# Fitting a nanobody to a CRISPR-associated protein

A surface that mixes charged and greasy side chains poses an awkward problem. A binder benefits from covering the hydrocarbon, but any charge it shields from water needs a new partner. This site, on a CRISPR-associated protein from Eubacteriales, is such a surface, with lysines, arginines and acidic residues lying among valines and other nonpolar groups.

Target sequence: MMKKPFINFTNHSSDKWGSRQREEAEKYGEIMDIPFPAVSALAKEKEIQDMAEKYIERIVRSDPAAVLCQGEFCLAYQVILGLRKRGIVVLAACSERYVEEIGDKREVRFIFEQFRSYL

Starting nanobody: QVQLQESGGGLVQPGGSLRLSCAASGFTLSTARMYWVRQAPGEGREWVSVIYGVVGDKYYADSVKGRFTIARDNVKNTLYLLMDSLKSDDTAVYYCAAWIIPVRGGAGTDHWGQGTQVTVSS

In silico complex, binder last:
């Protein structure tokens, strides 16, 4: 039986996820982290295109069951388009924002709710 | 029901060529991720090649790149593997496989054919 990974293409490594998020990802396959790269504000559009092509190739070669993709908007958009064009499931992690008061300060927490597919 | 049936295997000499076929029914071949996977005697399964959905991008394992070609005929709903410059190391049972994602989305499912034997021997 061929193993198809769940690709975490974000800058938040999976070992730091809450159990709900990890369990949801594992329904697709074994989690494999591919860190989303830092994208220079000085990068030109051709550089973004070249980076996207490189990451799309790397991700496709892993034979993924699904890909979580979040990061710098221009690169992420190109990668999502390339993967979706190939019929690969691409997801975002959707979290609800909660505000709590602890002592004199407001704390903002994000609670994972679901993965949602890029259409 | 999804069905995949391989044919075209056989005995060839080193340097020879074969064309494998995989007749698909129960789904539209161009909407699925389609694979050739092989299993040599006493070994695990090794993916050989994949063709992706409507776009039709093709990828190959390093061991077969430049010698094997995956192709499909959407009219006949048939997948092919064109094997050239065959080596003794290519001896294996070759399986056709499909990864099909349900219309409503969610996790996809694997579907496998029965396999066809390819033997490369002098």
């Amino acid at each position: 039986m061929m193993k198809k990974p769940f690709i975490n293409f974000t800058n938040h490594s999976s070992d730091k996820w809450g159990s709900r998020q990890r369990e949801e990802a594992e329904k697709y396959g074994e989690i494999m982290d591919i860190p989303f790269p830092a994208v220079s504000a000085l990068a030109k559009e051709k550089e973004i295109q070249d980076m996207a092509e490189k990451y799309i190739e790397r991700i496709v070669r892993s034979d993924p069951a699904a890909v979580l993709c979040q990061g710098e908007f221009c690169l992420a958009y190109q990668v999502i388009l390339g993967l979706r064009k190939r019929g690969i499931v691409v997801l975002a992690a959707c979290s609800e924002r909660y505000v709590e008061e602890i002592g004199d300060k407001r704390e903002v927490r994000f609670i994972f709710e679901q993965f949602r597919s890029y259409l | 029901q999804v069905q995949l049936q391989e044919s075209g295997g056989g005995l060839v000499q080193p340097g020879g060529s074969l064309r494998l076929s995989c007749a698909a029914s129960g789904f539209t071949l161009s909407t699925a991720r389609m694979y050739w996977v092989r299993q040599a005697p006493g070994e695990g399964r090794e993916w050989v090649s994949v063709i992706y959905g409507v776009v039709g991008d093709k990828y190959y394992a390093d061991s077969v790149k430049g010698r094997f070609t995956i192709a499909r005929d959407n009219v006949k709903n048939t997948l092919y593997l064109l094997m050239d410059s065959l080596k003794s190391d290519d001896t294996a049972v070759y399986y056709c496989a499909a990864w099909i994602i349900p219309v409503r989305g969610g996790a996809g499912t694997d579907h496998w054919g029965q396999g066809t034997q390819v033997t490369v021997s002098s």

Every structure described here was computed, and all gains, losses and ties are estimates rather than measurements. Residues are numbered sequentially along each chain, not by an antibody scheme. Each variant was made from the running best and compared with it, and CDR1, CDR2 and CDR3 are the nanobody's three binding loops.

## Prolines at 53 and 107

With proline in place of both Gly53 in CDR2 and Ala107 in CDR3, predicted affinity went up. Gly53 had made no lasting contact, whereas Pro53 rested against the target's Arg86. Ala107 had only grazed the target's Tyr28, while Pro107 lay against both that ring and neighbouring Lys27.

The prolines may have helped by adding nonpolar surface or by stiffening their loops, though their contributions could not be separated. Both were carried forward.

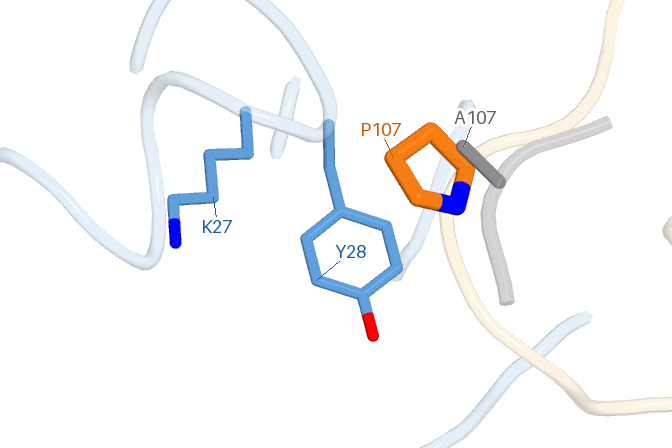
Proline in place of Ala107 beside the target's Lys27 and Tyr28, with the old side chain gray, the new one orange and target residues blue. Throughout, dashed lines are the polar contacts of just the one model drawn; the text counts only contacts that most of the models share.

## Proline at 104

The variant with proline in place of Arg104 in CDR3 showed a computed gain in affinity. Neither residue held on to the target, but the backbone of the binder's Gly105 gained a hydrogen bond to the target's Tyr28. The binder's Asp110 also met the target's Met2, while its Val55 left the target's Arg86.

Proline may have shaped the loop favourably, and shedding a positive charge may have suited this rather basic site. The change was kept.

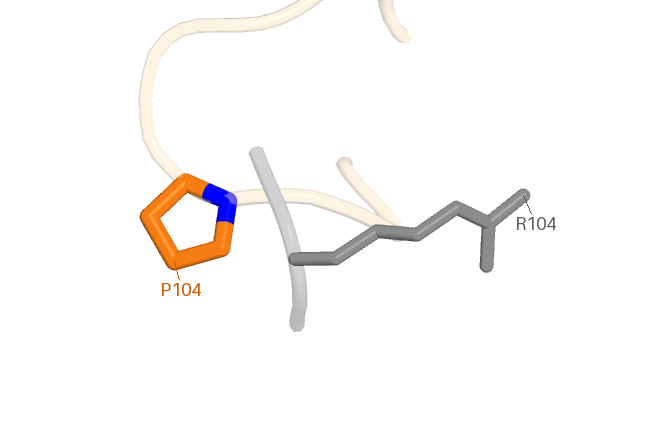
Proline in place of Arg104, with the old binder laid onto the new pose and no target residue near enough to draw.

## Glutamines at 53 and 107

For glutamine in place of both Pro53 and Pro107, the prediction was no real difference. Gln53 stayed against the target's Arg86 and also reached Gly87, hydrogen bonding to its backbone. Gln107 still covered the target's Lys27 and Tyr28.

A few contacts formed elsewhere, but the binder's Tyr35, Asp110 and Trp112 all parted from the target's Met2. Gains and losses may have cancelled, and the running best kept its prolines.

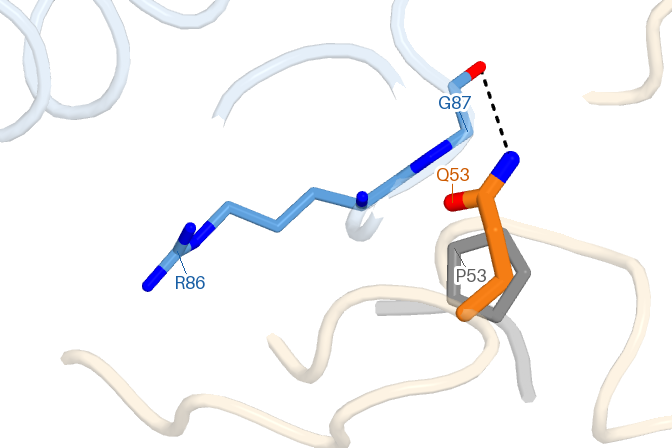
Glutamine in place of Pro53, with the target's Arg86 and Gly87.

## Tryptophan at 35, arginine at 110

With tryptophan in place of Tyr35 in CDR1 and arginine in place of Asp110 in CDR3, the modelled interaction was strongly disfavoured. Trp35 preserved the hydrogen bond to the target's Asp63 but lost touch with Met2.

Arg110 hydrogen bonded to the backbone of that methionine, yet replaced a salt bridge to the target's Lys4 with a like charge. The binder's Arg33 now sat near the same lysine. Repulsion was a plausible cause, as was the bulkier ring, and neither change was kept.

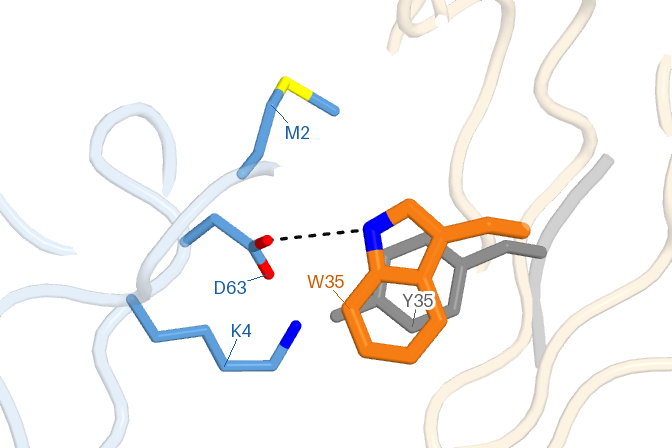
Tryptophan in place of Tyr35, with the target's Met2, Lys4 and Asp63.

## Glutamate at 99

Between the running best and a variant with glutamate in place of Trp99 in CDR3, the better predicted binder was the running best, by far. Trp99 had lain against the target's Lys4 and Ala65, and without it the nanobody could not be placed reliably.

An acid near a lysine might look attractive, but much of lysine's side chain is hydrocarbon. This position probably needed a broad ring to cover that stalk and the alanine. Trp99 stayed.

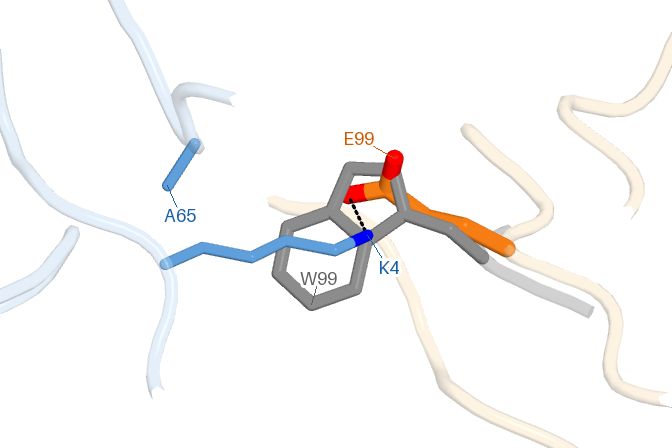
Glutamate in place of Trp99, with the target's Lys4 and Ala65.

## Alanine at 53, threonine at 57, valine at 101

With alanine in place of Pro53, threonine in place of Asp57 and valine in place of Ile101, predicted affinity rose. In CDR2, Ala53 only brushed the target, and Thr57 offered the target's Arg86 a hydrogen bond instead of a salt bridge. In CDR3, Val101 touched the target's Val89 as isoleucine had.

The new contacts came from neighbours. The binder's Val54 settled against the target's Lys85, its Val55 formed a backbone-to-backbone hydrogen bond with that lysine, and its Tyr59 hydrogen bonded to the target's Glu57. CDR2 seemed to have found a better seat, and all three changes were carried forward.

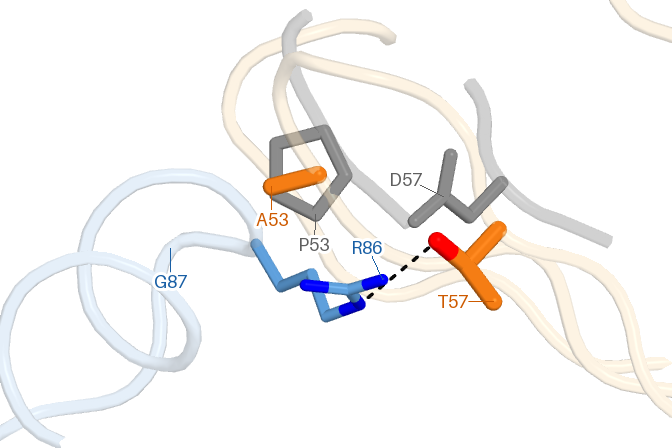
Alanine in place of Pro53 and threonine in place of Asp57, with the target's Arg86 and Gly87.

## Glycine at 35, tryptophan at 59, arginine at 105

The variant with glycine in place of Tyr35, tryptophan in place of Tyr59 and arginine in place of Gly105 showed a large computed loss in affinity. Tyr35 had hydrogen bonded to the target's Lys4 and Asp63, Tyr59 had lain along the target helix bearing Glu57, Val60 and Arg61, and Gly105 had held the target's Tyr28.

With all three loops altered, no trustworthy arrangement emerged, so the blame could not be divided. The variant was dropped.

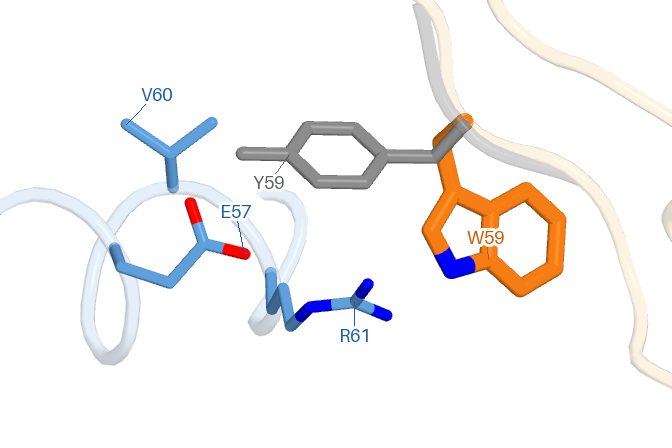
Tryptophan in place of Tyr59, laid onto the earlier pose, with the target's Glu57, Val60 and Arg61.

## Methionine at 52, glutamine at 107

For methionine in place of Tyr52 in CDR2 and glutamine in place of Pro107, the computed call was about even. Met52 covered the same target residues as tyrosine, Val60, Arg86 and Ile88, without the hydrogen bond to Val60's backbone. Gln107 preserved proline's contacts.

The binder's Thr57 and Tyr59 also lost their hydrogen bonds, suggesting that nonpolar coverage mattered more here than these polar links. The running best was unchanged.

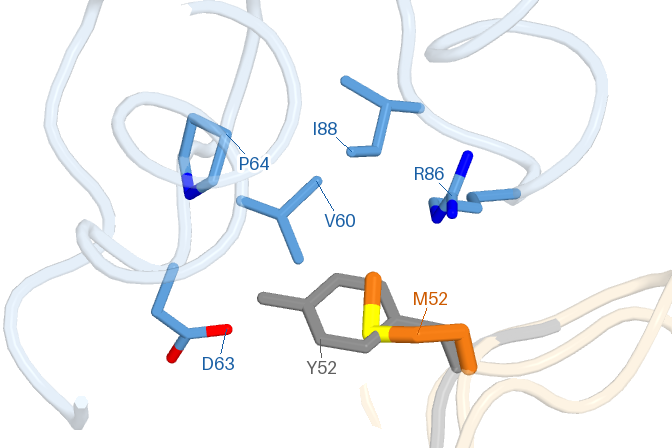
Methionine in place of Tyr52, with the target's Val60, Asp63, Pro64, Arg86 and Ile88.

## Aspartate at 33, leucine at 35, asparagine at 59

With aspartate in place of Arg33, leucine in place of Tyr35 and asparagine in place of Tyr59, binding was predicted to be heavily disfavoured. Arg33, in CDR1, had formed a salt bridge with the target's Asp63 and a hydrogen bond to the backbone of Pro64.

The variant had no dependable bound structure. It probably suffered from offering one acid to another while also losing both tyrosines' rings and hydroxyls. None of the changes was kept.

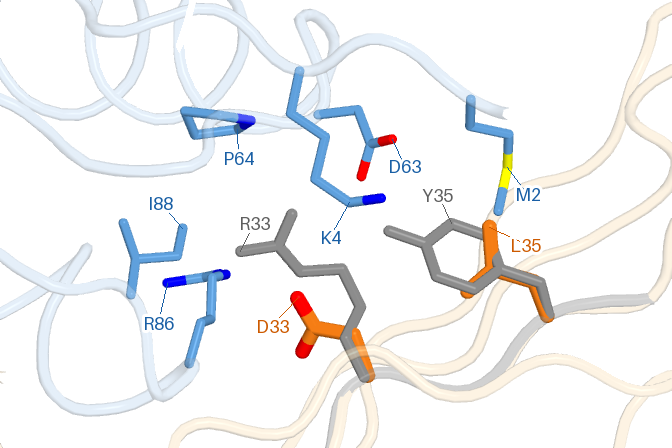
Leucine in place of Tyr35 and aspartate in place of Arg33, laid onto the earlier pose, with target residues including Lys4, Asp63 and Pro64.

## Asparagine at 52, glutamine at 99

Against a variant with asparagine in place of Tyr52 and glutamine in place of Trp99, the running best was much the better predicted binder. The two rings had covered separate target patches, around Val60 and Ala65, and the variant's position on the target was uncertain.

Smaller polar amides are poor substitutes for aromatic surface. Given the earlier glutamate result, position 99 alone might have explained the loss. Both rings stayed.

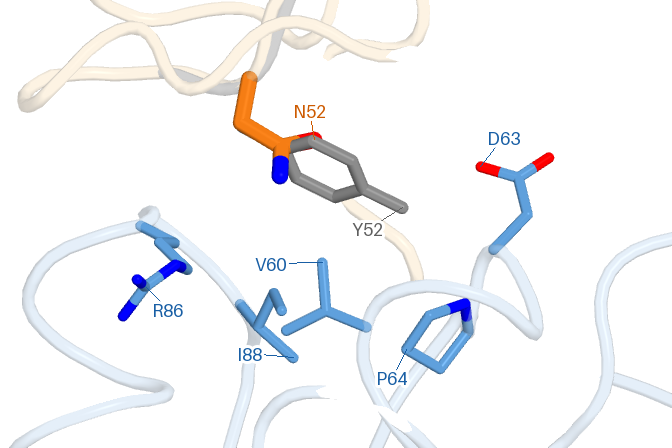
Asparagine in place of Tyr52, laid onto the earlier pose, with target residues including Val60, Arg86 and Ile88.

## Glutamate at 105, tyrosine at 106

With glutamate in place of Gly105 and tyrosine in place of Gly106, expected affinity fell sharply. These CDR3 glycines had sat by the target's Tyr28, the first bonding through its backbone and the second skimming that ring and Val89.

No convincing complex was found. Glycine allows tight turns and close backbone approaches, either of which large side chains could have prevented. The glycines were retained.

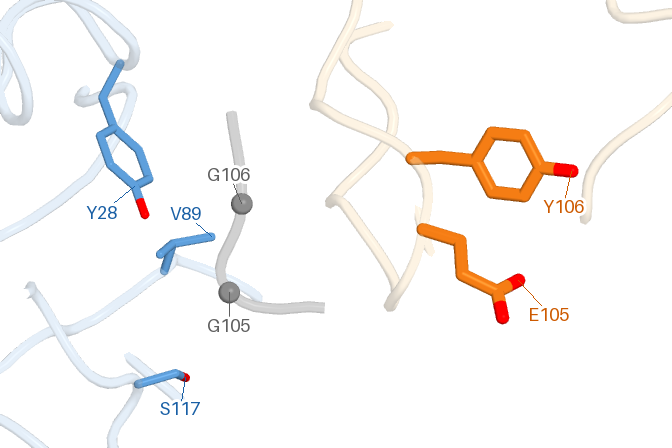
Glutamate in place of Gly105 and tyrosine in place of Gly106, laid onto the earlier pose, with the target's Tyr28, Val89 and Ser117.

## Proline at 53

The variant with proline in place of Ala53 showed a loss in predicted affinity. Proline regained its contact with the target's Arg86, but the binder's Val55 and Thr57 lost their hydrogen bonds to the target's Lys85 and Arg86.

This lone change suggested that the rigid ring hindered the seating of CDR2, at least in this version of the loop. The first variant's gain may therefore have owed more to position 107. Ala53 stayed.

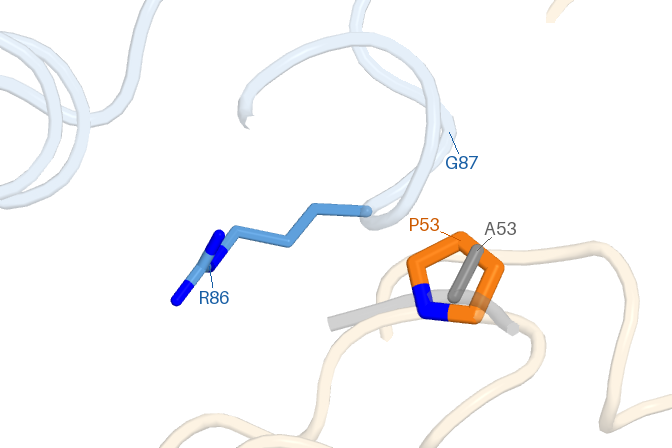
Proline in place of Ala53, with the target's Arg86 and Gly87.

## Leucine at 35, glutamate at 54

For leucine in place of Tyr35 and glutamate in place of Val54, the prediction was much weaker binding. Leu35 made no stable contact where tyrosine had engaged the target's Lys4 and Asp63. Glu54 merely grazed the target's Lys85 and Gly87, giving up valine's packing without forming a salt bridge.

Leucine lacks tyrosine's reach and hydroxyl, which made it a likely culprit, although it was not tested alone. Both changes were discarded.

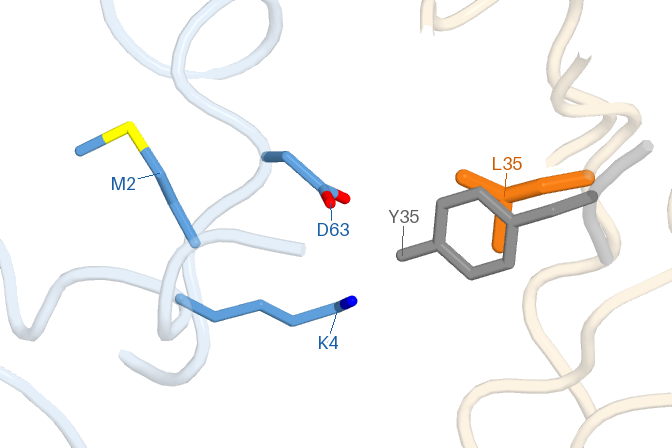
Leucine in place of Tyr35, with the target's Met2, Lys4 and Asp63.

## Glycine at 54, glutamate at 110

With glycine in place of Val54 and glutamate in place of Asp110, the modelled interaction was favoured. Gly54 scarcely reached the target's Lys85, and the longer Glu110 lay against the target's Met1 instead of pairing with Lys4. The binder's Tyr52 gained a hydrogen bond to the target's Asp63, while its Tyr35 stopped packing against the target's Lys4.

These contacts did not readily explain the gain. Both changes entered the running best.

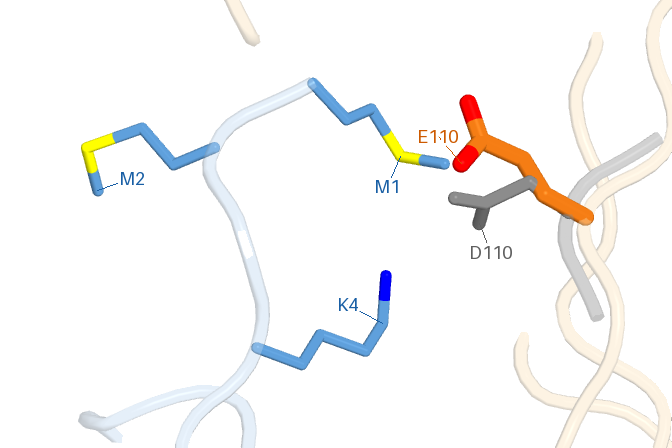
Glutamate in place of Asp110, with the target's Met1, Met2 and Lys4.

## Phenylalanine at 29, asparagine at 31, tyrosine at 99

Between the running best and a variant with phenylalanine in place of Leu29, asparagine in place of Thr31 and tyrosine in place of Trp99, the better predicted binder was the variant. Neither CDR1 position had a lasting target contact before or after. Tyr99 covered the target's Lys4 and Ala65 as tryptophan had, consistent with a need for an aromatic ring.

The binder's Tyr52 lost its bond to the target's Asp63, so the contacts left the improvement unexplained. All three changes were kept.

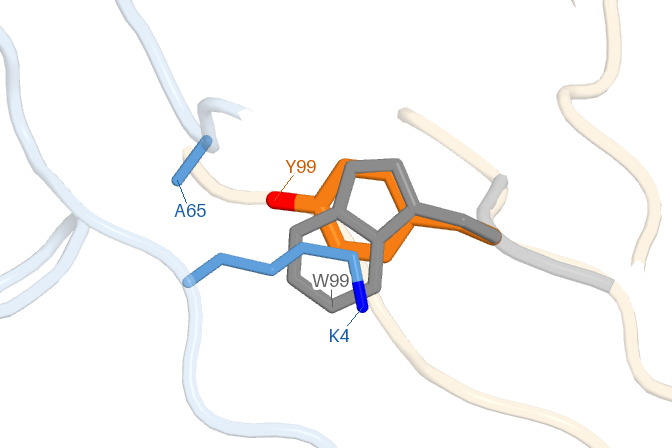
Tyrosine in place of Trp99, with the target's Lys4 and Ala65.

## Tryptophan at 35, asparagine at 105, aspartate at 110

With tryptophan in place of Tyr35, asparagine in place of Gly105 and aspartate in place of Glu110, predicted affinity dropped steeply. Trp35 touched the target's Lys4 and Asp63 but lacked tyrosine's hydrogen bond. Asn105 met the target's Ser117, and the backbone bond to the target's Tyr28 disappeared.

Asp110 restored the salt bridge to the target's Lys4, which was apparently too little to compensate. The running best stood.

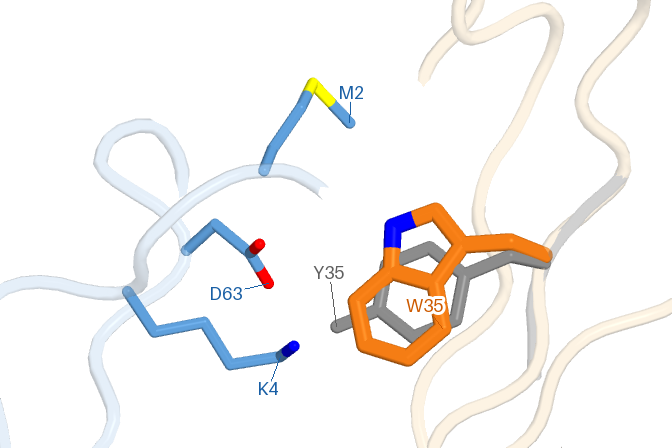
Tryptophan in place of Tyr35, shown with the target's Met2, Lys4 and Asp63.

## What this target wants from a binder

The best design overall was the variant that introduced Phe29, Asn31 and Tyr99. It also carried Ala53, Gly54, Thr57, Val101, Pro104, Pro107 and Glu110, and was predicted to bind far better than the start, with a confidently modelled interface.

Final sequence: QVQLQESGGGLVQPGGSLRLSCAASGFTFSNARMYWVRQAPGEGREWVSVIYAGVGTKYYADSVKGRFTIARDNVKNTLYLLMDSLKSDDTAVYYCAAYIVPVPGGPGTEHWGQGTQVTVSS

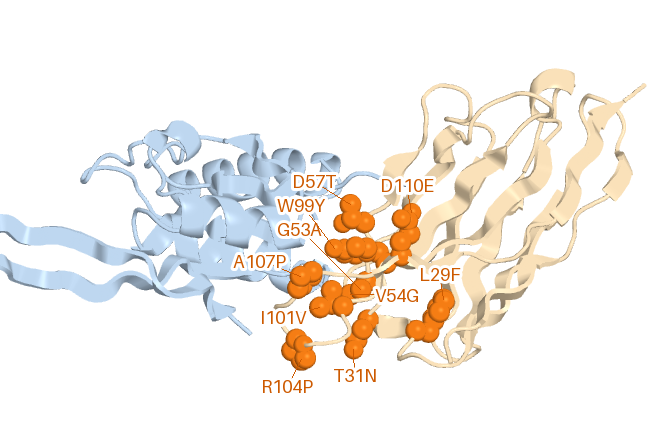
The whole final complex, with the target pale blue, the binder pale orange and side chains that differ from the start as orange spheres.

The predictions favoured a binder that met the target's Asp63 with arginine at 33 and tyrosine at 35, and covered the target's Lys4 and Ala65 with an aromatic ring at 99. Every variant that replaced Tyr35 fared far worse, though each carried other changes too.

In CDR2, they favoured a sizeable, largely nonpolar side chain at 52, tyrosine at 59 along the target helix, and compact residues at 53, 54 and 57, with the loop's backbone bonded to the target's Lys85. In CDR3, the preferred combination was proline at 104, glycines at 105 and 106, proline or glutamine at 107 against the target's Lys27 and Tyr28, and an acid at 110.

Single changes argued against glutamate at 99 and, in the later CDR2 loop, proline at 53. Combined changes cautioned, less directly, against reversing the charge at 33 or 110, swapping interface rings for small polar groups, and adding side chains at 105 and 106.